Reading a nanobody interface with a bacterial dehydratase

The target is a bacterial 4a-hydroxytetrahydrobiopterin dehydratase: MNWEEKDNKLVKDFKFKDFSEAFAFLTRVAILAEKHNHHPEIYNVYNKISLSLTTHDSGSKVTDKDINLAKAIDGLS

The starting binder is a nanobody (VHH): QVQLVESGGGLVQAEGSLRLSCLVSGDVTNVLFIGWYRQAPGKQREFVARIFSKGSIRYADSVRGRFTISKDNSKKTLYLQMGSLQPEDTAVYYCRLEAEDDYWGQGTQVTVSS

Modelled complex:
Amino acid sequence: MNWEEKDNKLVKDFKFKDFSEAFAFLTRVAILAEKHNHHPEIYNVYNKISLSLTTHDSGSKVTDKDINLAKAIDGLS
Amino acid sequence: QVQLVESGGGLVQAEGSLRLSCLVSGDVTNVLFIGWYRQAPGKQREFVARIFSKGSIRYADSVRGRFTISKDNSKKTLYLQMGSLQPEDTAVYYCRLEAEDDYWGQGTQVTVSS
């Protein structure tokens, strides 16, 4: 798994063949986010996606909620 | 089968030092991170330090500057060097390896006397 922790966020970059493949992946990510009741920051330009996960309680930090969602996202491949 | 075995815990006076080790046996693929957590009596288990597979290191604020996490891949061993120990560091320390499955050691007791 190629996630890393930066600035109190669990981050990963993805690259796809084209925009439609990238956006299809994002719709699957959205379904997982709703299932987990935990939602990523999403950045997308053309075929590139950056996901950032953090828990916004009393201060942004990486928790098991972020780790569990990251693992679920990796399972989409 | 993946197994984590901690060692190096014990009783130490305040301001003392300890070095914890965690031996990883078995083959693990797709590791996200390996790290240390602790649980003090009557408290929830809390994060201490972790190393992500890409090498980034994170410490809890309460231990930053006093503890150092490192690993030796050739020995399959994770270390926690604990310095300037205080009574509030008293806890059971657990090694955790996060991959497709979660793996935890059985824990090693650290007791810091004042």
């Amino acid at each position: 798994m190629n996630w890393e922790e930066k600035d109190n966020k669990l981050v990963k970059d993805f690259k796809f063949k084209d925009f439609s493949e990238a956006f299809a992946f994002l719709t699957r990510v959205a379904i997982l986010a709703e299932k987990h009741n935990h939602h990523p920051e999403i950045y997308n330009v053309y075929n590139k996606i950056s996901l950032s996960l953090t828990t916004h309680d009393s201060g942004s930090k990486v928790t098991d909620k972020d780790i569990n969602l990251a693992k679920a996202i990796d399972g989409l491949s | 089968q993946v197994q984590l075995v901690e060692s190096g815990g014990g009783l130490v006076q305040a301001e003392g030092s300890l070095r914890l080790s965690c031996l990883v046996s078995g083959d693990v693929t797709n590791v996200l991170f390996i790290g240390w957590y602790r649980q003090a009596p009557g408290k929830q288990r809390e994060f201490v330090a972790r190393i992500f597979s890409k090498g980034s290191i994170r410490y809890a604020d309460s231990v930053r500057g006093r503890f150092t996490i490192s690993k030796d891949n050739s020995k399959k061993t994770l270390y926690l060097q604990m310095g300037s120990l205080q009574p509030e560091d008293t806890a059971v320390y657990y090694c955790r390896l996060e991959a497709e499955d979660d793996y935890w050691g059985q824990g090693t007791q650290v007791t810091v006397s004042s």

Numbering is sequential along each chain, without an antibody scheme. At the outset, the binder's CDR1 rests L32 on target M1 and W3, and F33 on helix residue I67. In CDR2, F52 lies against target strand residues E4, E5 and L10, while R50 and R58 form salt bridges with E5. In CDR3, R96 pairs with target D64 and E98 with target K71.

All structures and outcomes here are computed, and none has been confirmed by experiment. Each variant mutates the binder and is compared with the best design so far.

1. What does D102Y, an aromatic ring in place of a CDR3 acid, do? Prediction: affinity stays about level. D102 only grazes target K71, and the tyrosine finds no lasting partner. Binder R96 also loses its salt bridge with target D64, apparently at little cost. The starting design is retained.

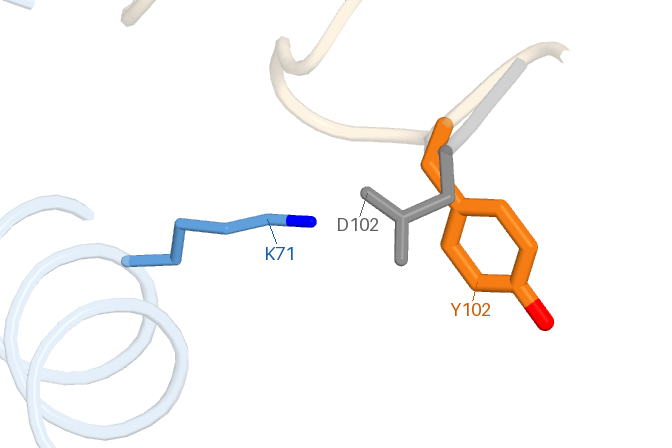
D102Y near target K71, with the old side chain gray, the new one orange and target residues blue. The close-ups each come from a single predicted structure, whose polar contacts are dashed; the discussion ignores those that don't recur across predictions.

2. Can CDR1 take L32I, which exchanges leucine for its isomer? Prediction: affinity falls. L32 lies against target M1 and W3, but with isoleucine the binder has no reliable placement. Isoleucine branches closer to the backbone, so shape may matter here as well as hydrophobicity. Leucine stays.

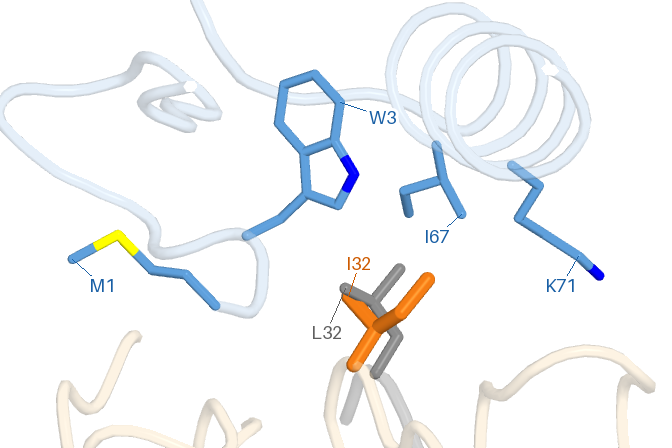
L32I with target M1, W3, I67 and K71.

3. What about a short acid at the same position, L32D? Prediction: affinity drops, and the binding pose is uncertain. Aspartate is costly to strip of water and probably a poor substitute for leucine against the nonpolar side chains of target M1 and W3. The mutation is discarded.

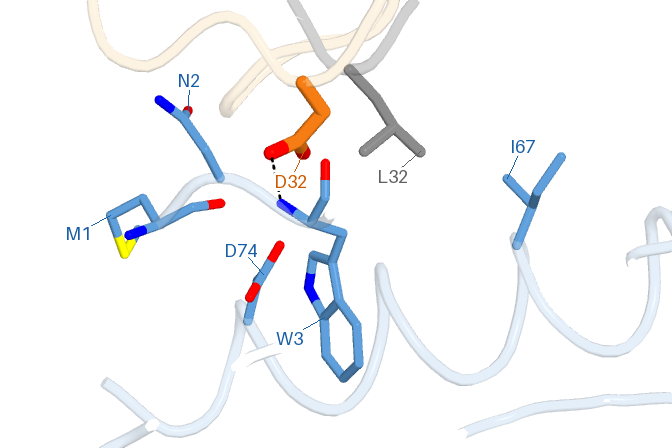
L32D with target M1, N2, W3, I67 and D74.

4. How does R58N, replacing a long cation in CDR2 with a short amide, fare? Prediction: affinity rises. R58 has a salt bridge with target E5 and a hydrogen bond to N8, whereas asparagine merely brushes V62. The whole binder shifts, bringing L32 onto target L10 and letting framework Y37 pack against and hydrogen-bond to target D64. Meanwhile R50 gives up its bridge to target E5, and F52 leaves E4 and L10.

The gain probably comes from this new seating, which arginine's ties may have hindered. R58N is carried forward.

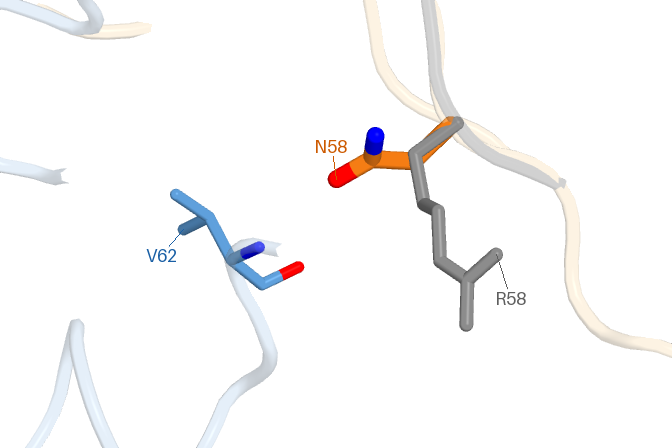
R58N near target V62, with the old binder superimposed on the new pose.

5. What follows from combining N30L in CDR1 with E98Q in CDR3? Prediction: the pair lowers affinity. Position 30 hardly meets the target before or after. Q98 lies against target I67 and K71 but lacks glutamate's salt bridge to K71. The binder moves back toward its starting contacts, with R50 on target E5 and Y37 off target D64. The lost charge is a plausible cause, though the mutations cannot be separated. Neither is kept.

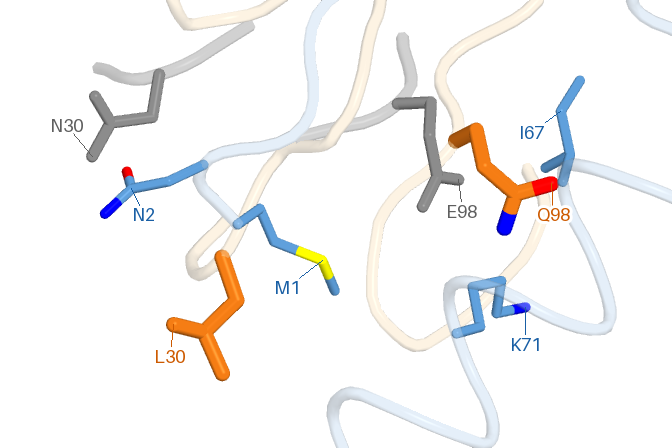
E98Q and N30L with target M1, N2, I67 and K71.

6. Does it matter if N30G removes that CDR1 side chain altogether? Prediction: affinity is essentially unchanged. Asparagine skims target M1 and N2, and glycine still skims M1, so there seems to be little to lose. N30 remains.

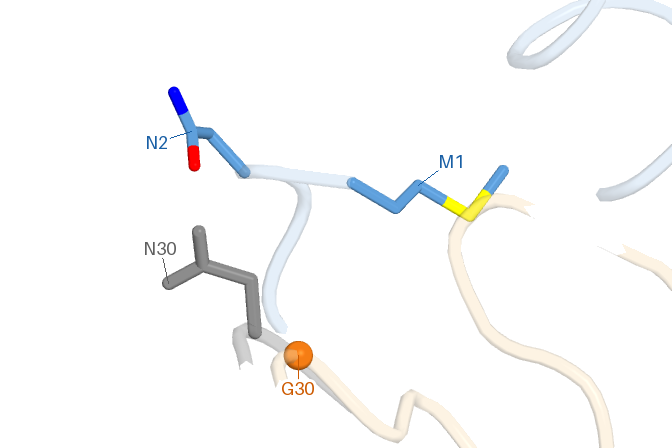
N30G beside target M1 and N2.

7. What happens when A99G takes a methyl group out of CDR3? Prediction: affinity holds steady. Alanine is only in marginal contact with target M1, while glycine forms a backbone-to-backbone hydrogen bond with it. A bond to a chain end, which is often mobile, may be worth little. Alanine is retained.

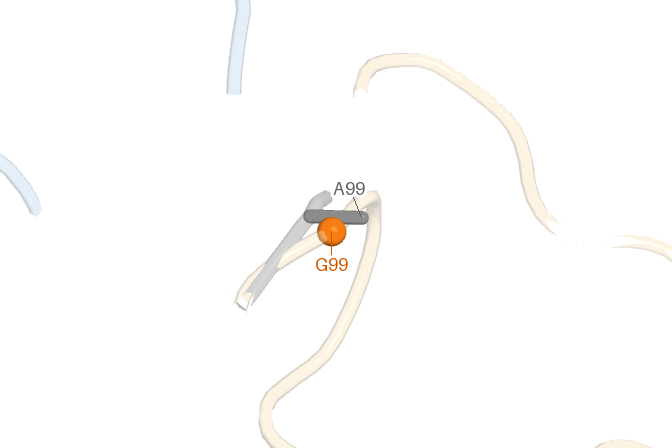
A99G, with no target residue close enough to be drawn.

8. How does the binder respond to F33H in CDR1 together with F52V in CDR2? Prediction: affinity falls sharply, and no dependable pose emerges. F33 covers target I67, and F52 now rests on target E5 and V62. Histidine is more polar and valine much smaller, so both patches probably lose nonpolar cover, although each mutation's share is unknown. Both phenylalanines stay.

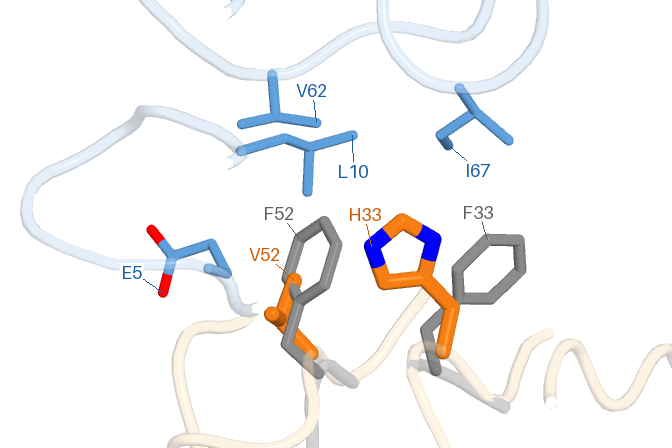
F52V and F33H laid onto the earlier design's pose, with target E5, L10, V62 and I67.

9. What do K54H and Y59W, both in CDR2, bring? Prediction: affinity declines. K54 forms a salt bridge with target E4, whereas histidine keeps only the packing. Either aromatic residue at 59 just grazes target K61. The lost bridge or the added bulk could be responsible, and the contacts do not settle which. The pair is dropped.

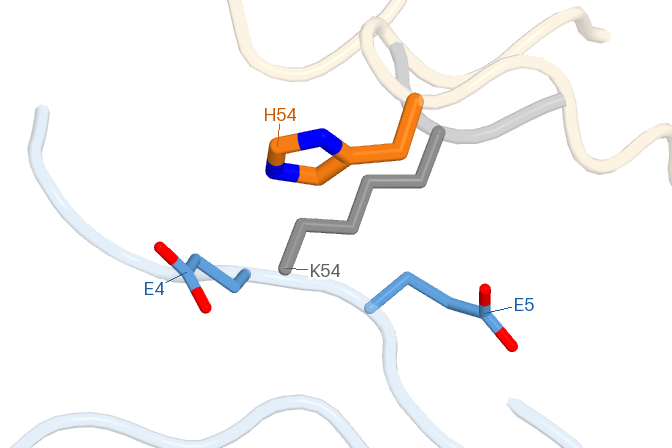
K54H beside target E4 and E5.

10. How does the longer acid of L32E suit CDR1? Prediction: there is a large fall in affinity, with no trustworthy placement of the binder. In the best design so far, L32 sits against target W3, E4 and L10. Glutamate would put a negative charge among hydrophobic side chains and beside another acid, which probably explains the loss. Leucine is kept.

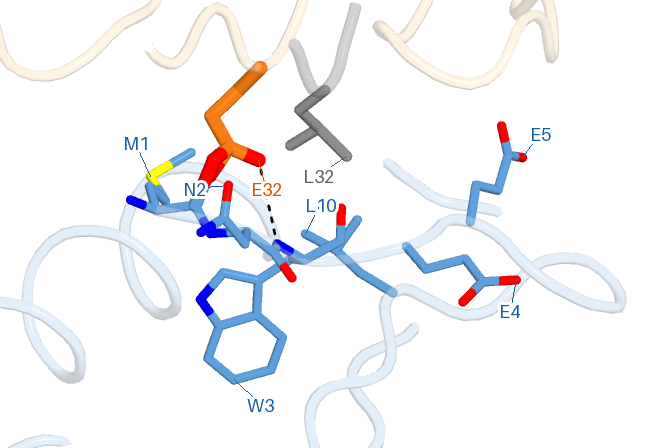
L32E with target M1, N2, W3, E4, E5 and L10.

11. What if R50N in CDR2 and E100S in CDR3 each remove a charge? Prediction: affinity drops steeply, and the pose cannot be assigned with confidence. R50 now bridges to target D64 and lies against I67, while E100 scarcely reaches target M1. Losing arginine's reach and charge is the likelier cause, but this variant does not isolate it. Neither mutation is adopted.

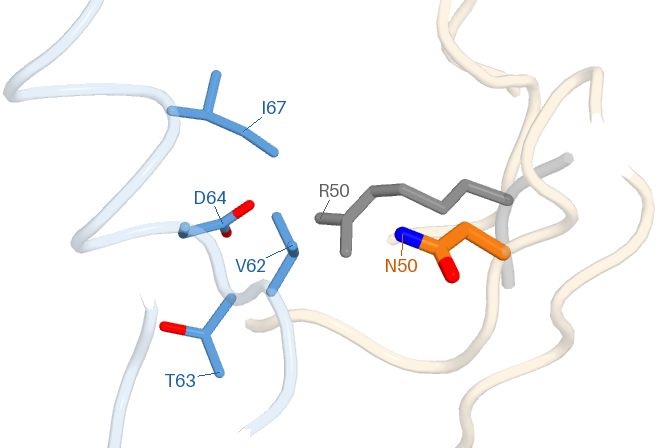
R50N with target V62, T63, D64 and I67.

12. What comes of E100D with D102E, shortening one CDR3 acid and lengthening another? Prediction: affinity goes up. D100 hydrogen-bonds to the backbone of target M1, which E100 only brushed, and binder A99 gains a backbone bond to M1 too. E102 maintains the salt bridge that D102 makes with target K71 in this pose. The loop may fit the target's N-terminus better, though neither mutation can be credited alone. Both are carried forward.

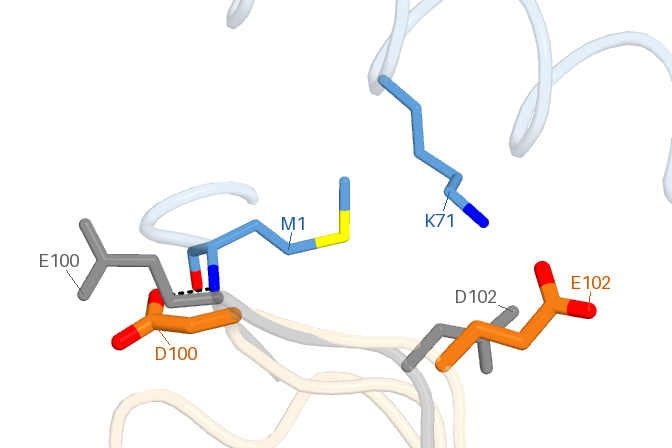
D102E and E100D with target M1 and K71.

13. How does a small hydroxyl side chain do in CDR2, with K54S? Prediction: affinity rises. Lysine's salt bridge with target E4 gives way to a serine hydrogen bond with neighbouring E5. An exposed bridge from a flexible lysine can be worth little, and compact serine may be easier to hold in place. This also suggests that losing the bridge does not by itself explain the K54H and Y59W result. K54S joins the best design so far.

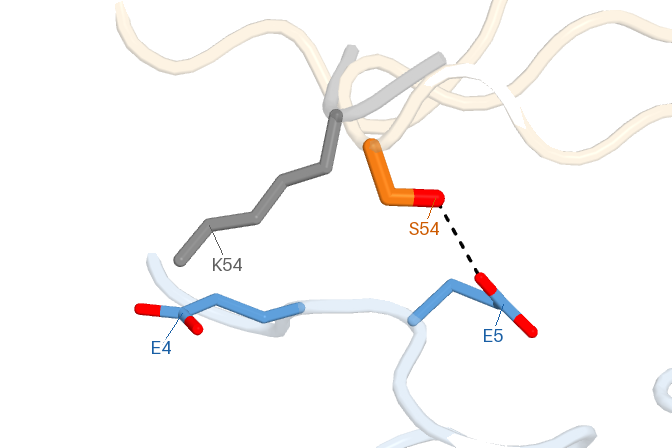
K54S beside target E4 and E5.

14. What does A99G do now that it sits next to D100? Prediction: affinity hardly moves. This time alanine has the backbone hydrogen bond with target M1, and glycine loses it. Since neither gaining nor losing that bond makes a clear difference, it seems to contribute little. A99 stays.

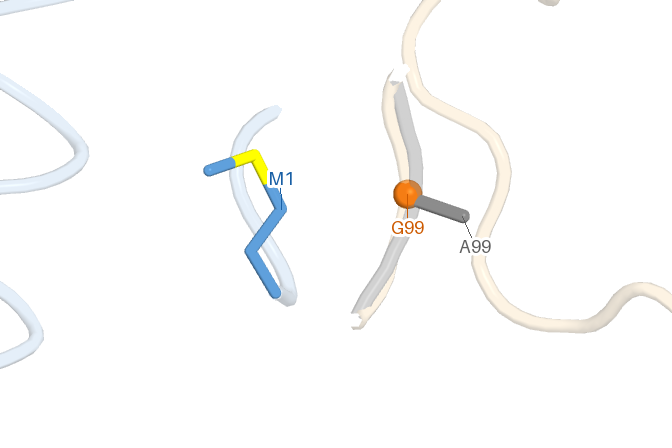
A99G beside target M1.

15. Can histidine stand in for arginine in CDR2, as R50H? Prediction: affinity falls. R50 bridges to target D64 and hydrogen-bonds to the backbone of V62, whereas the shorter, mostly neutral histidine only grazes V62. Binder N58 gains contact with target K61, but N30 loses a hydrogen bond to target N2, and E98 its packing on K71. The position appears to need arginine's length and charge, so R50 is retained.

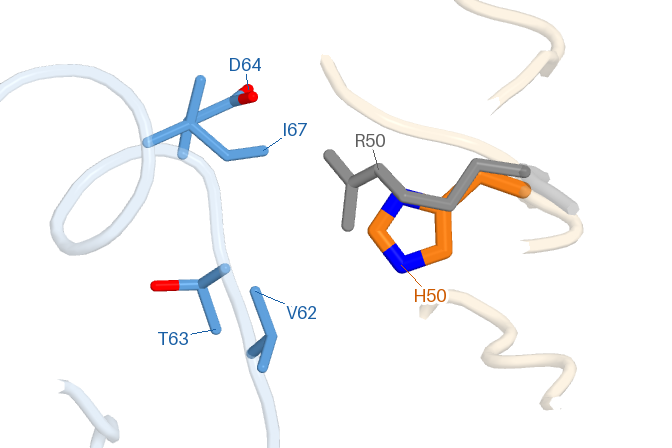
R50H with target V62, T63, D64 and I67.

16. What is the effect of F33L, which makes a CDR1 aromatic residue aliphatic? Prediction: affinity is lower. Both side chains rest on target I67, so the contacts alone do not explain the difference. The broader ring may cover the helix more fully. Phenylalanine stays.

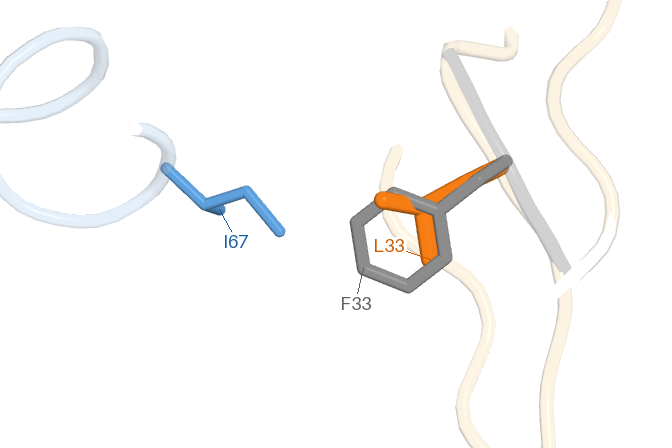
F33L against target I67.

17. How does N30G fare in the present CDR1 setting? Prediction: affinity is about the same. N30 now lies against target M1 and hydrogen-bonds to N2. Glycine gives up both but preserves a backbone-to-backbone bond with M1, suggesting that the side chain adds little. The mutation is not adopted.

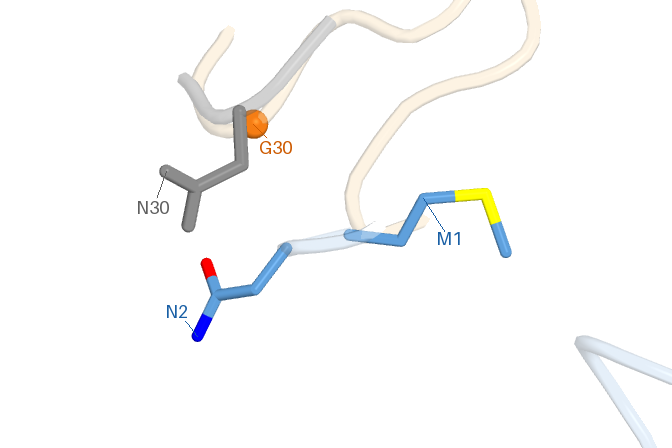
N30G with target M1 and N2.

The best design overall carries K54S, R58N, E100D and D102E: QVQLVESGGGLVQAEGSLRLSCLVSGDVTNVLFIGWYRQAPGKQREFVARIFSSGSINYADSVRGRFTISKDNSKKTLYLQMGSLQPEDTAVYYCRLEADDEYWGQGTQVTVSS

Its predicted affinity is far above that of the starting design, and its modelled interface is moderately confident.

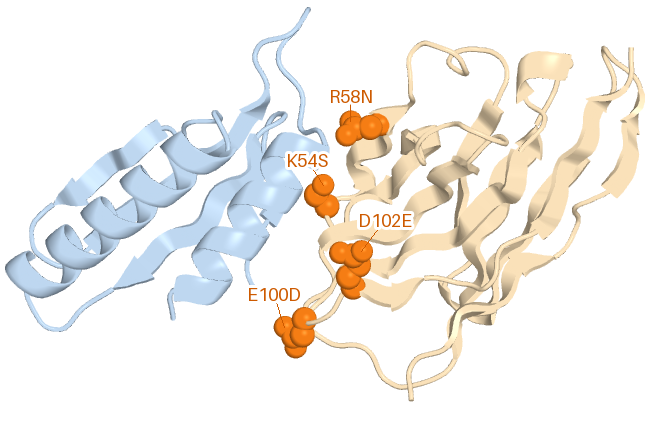
The whole final complex, with the target pale blue, the binder pale orange and side chains that differ from the start as orange spheres.

What does this target want? The predictions favor a hydrophobic centre, with binder L32 against target M1, E4 and L10, and F33 on target I67. F52 covers target E5 and V62, though it is only ever changed alongside F33.

Around that centre, they favor a long cation, binder R50, reaching target D64, which binder Y37 and R96 also engage. Target K71 is met by the acids E98 and E102, and the M1 backbone by D100, although none of these is tested alone. Small polar residues are preferred to the original cations at binder positions 54 and 58, while positions 30 and 99 tolerate glycine.

The predictions argue against acids or isoleucine at binder position 32, leucine at 33 and shorter, neutral residues at 50. They also caution against keeping a salt bridge for its own sake, since predicted affinity rises when those from K54 and R58 to the target's acidic strand are given up.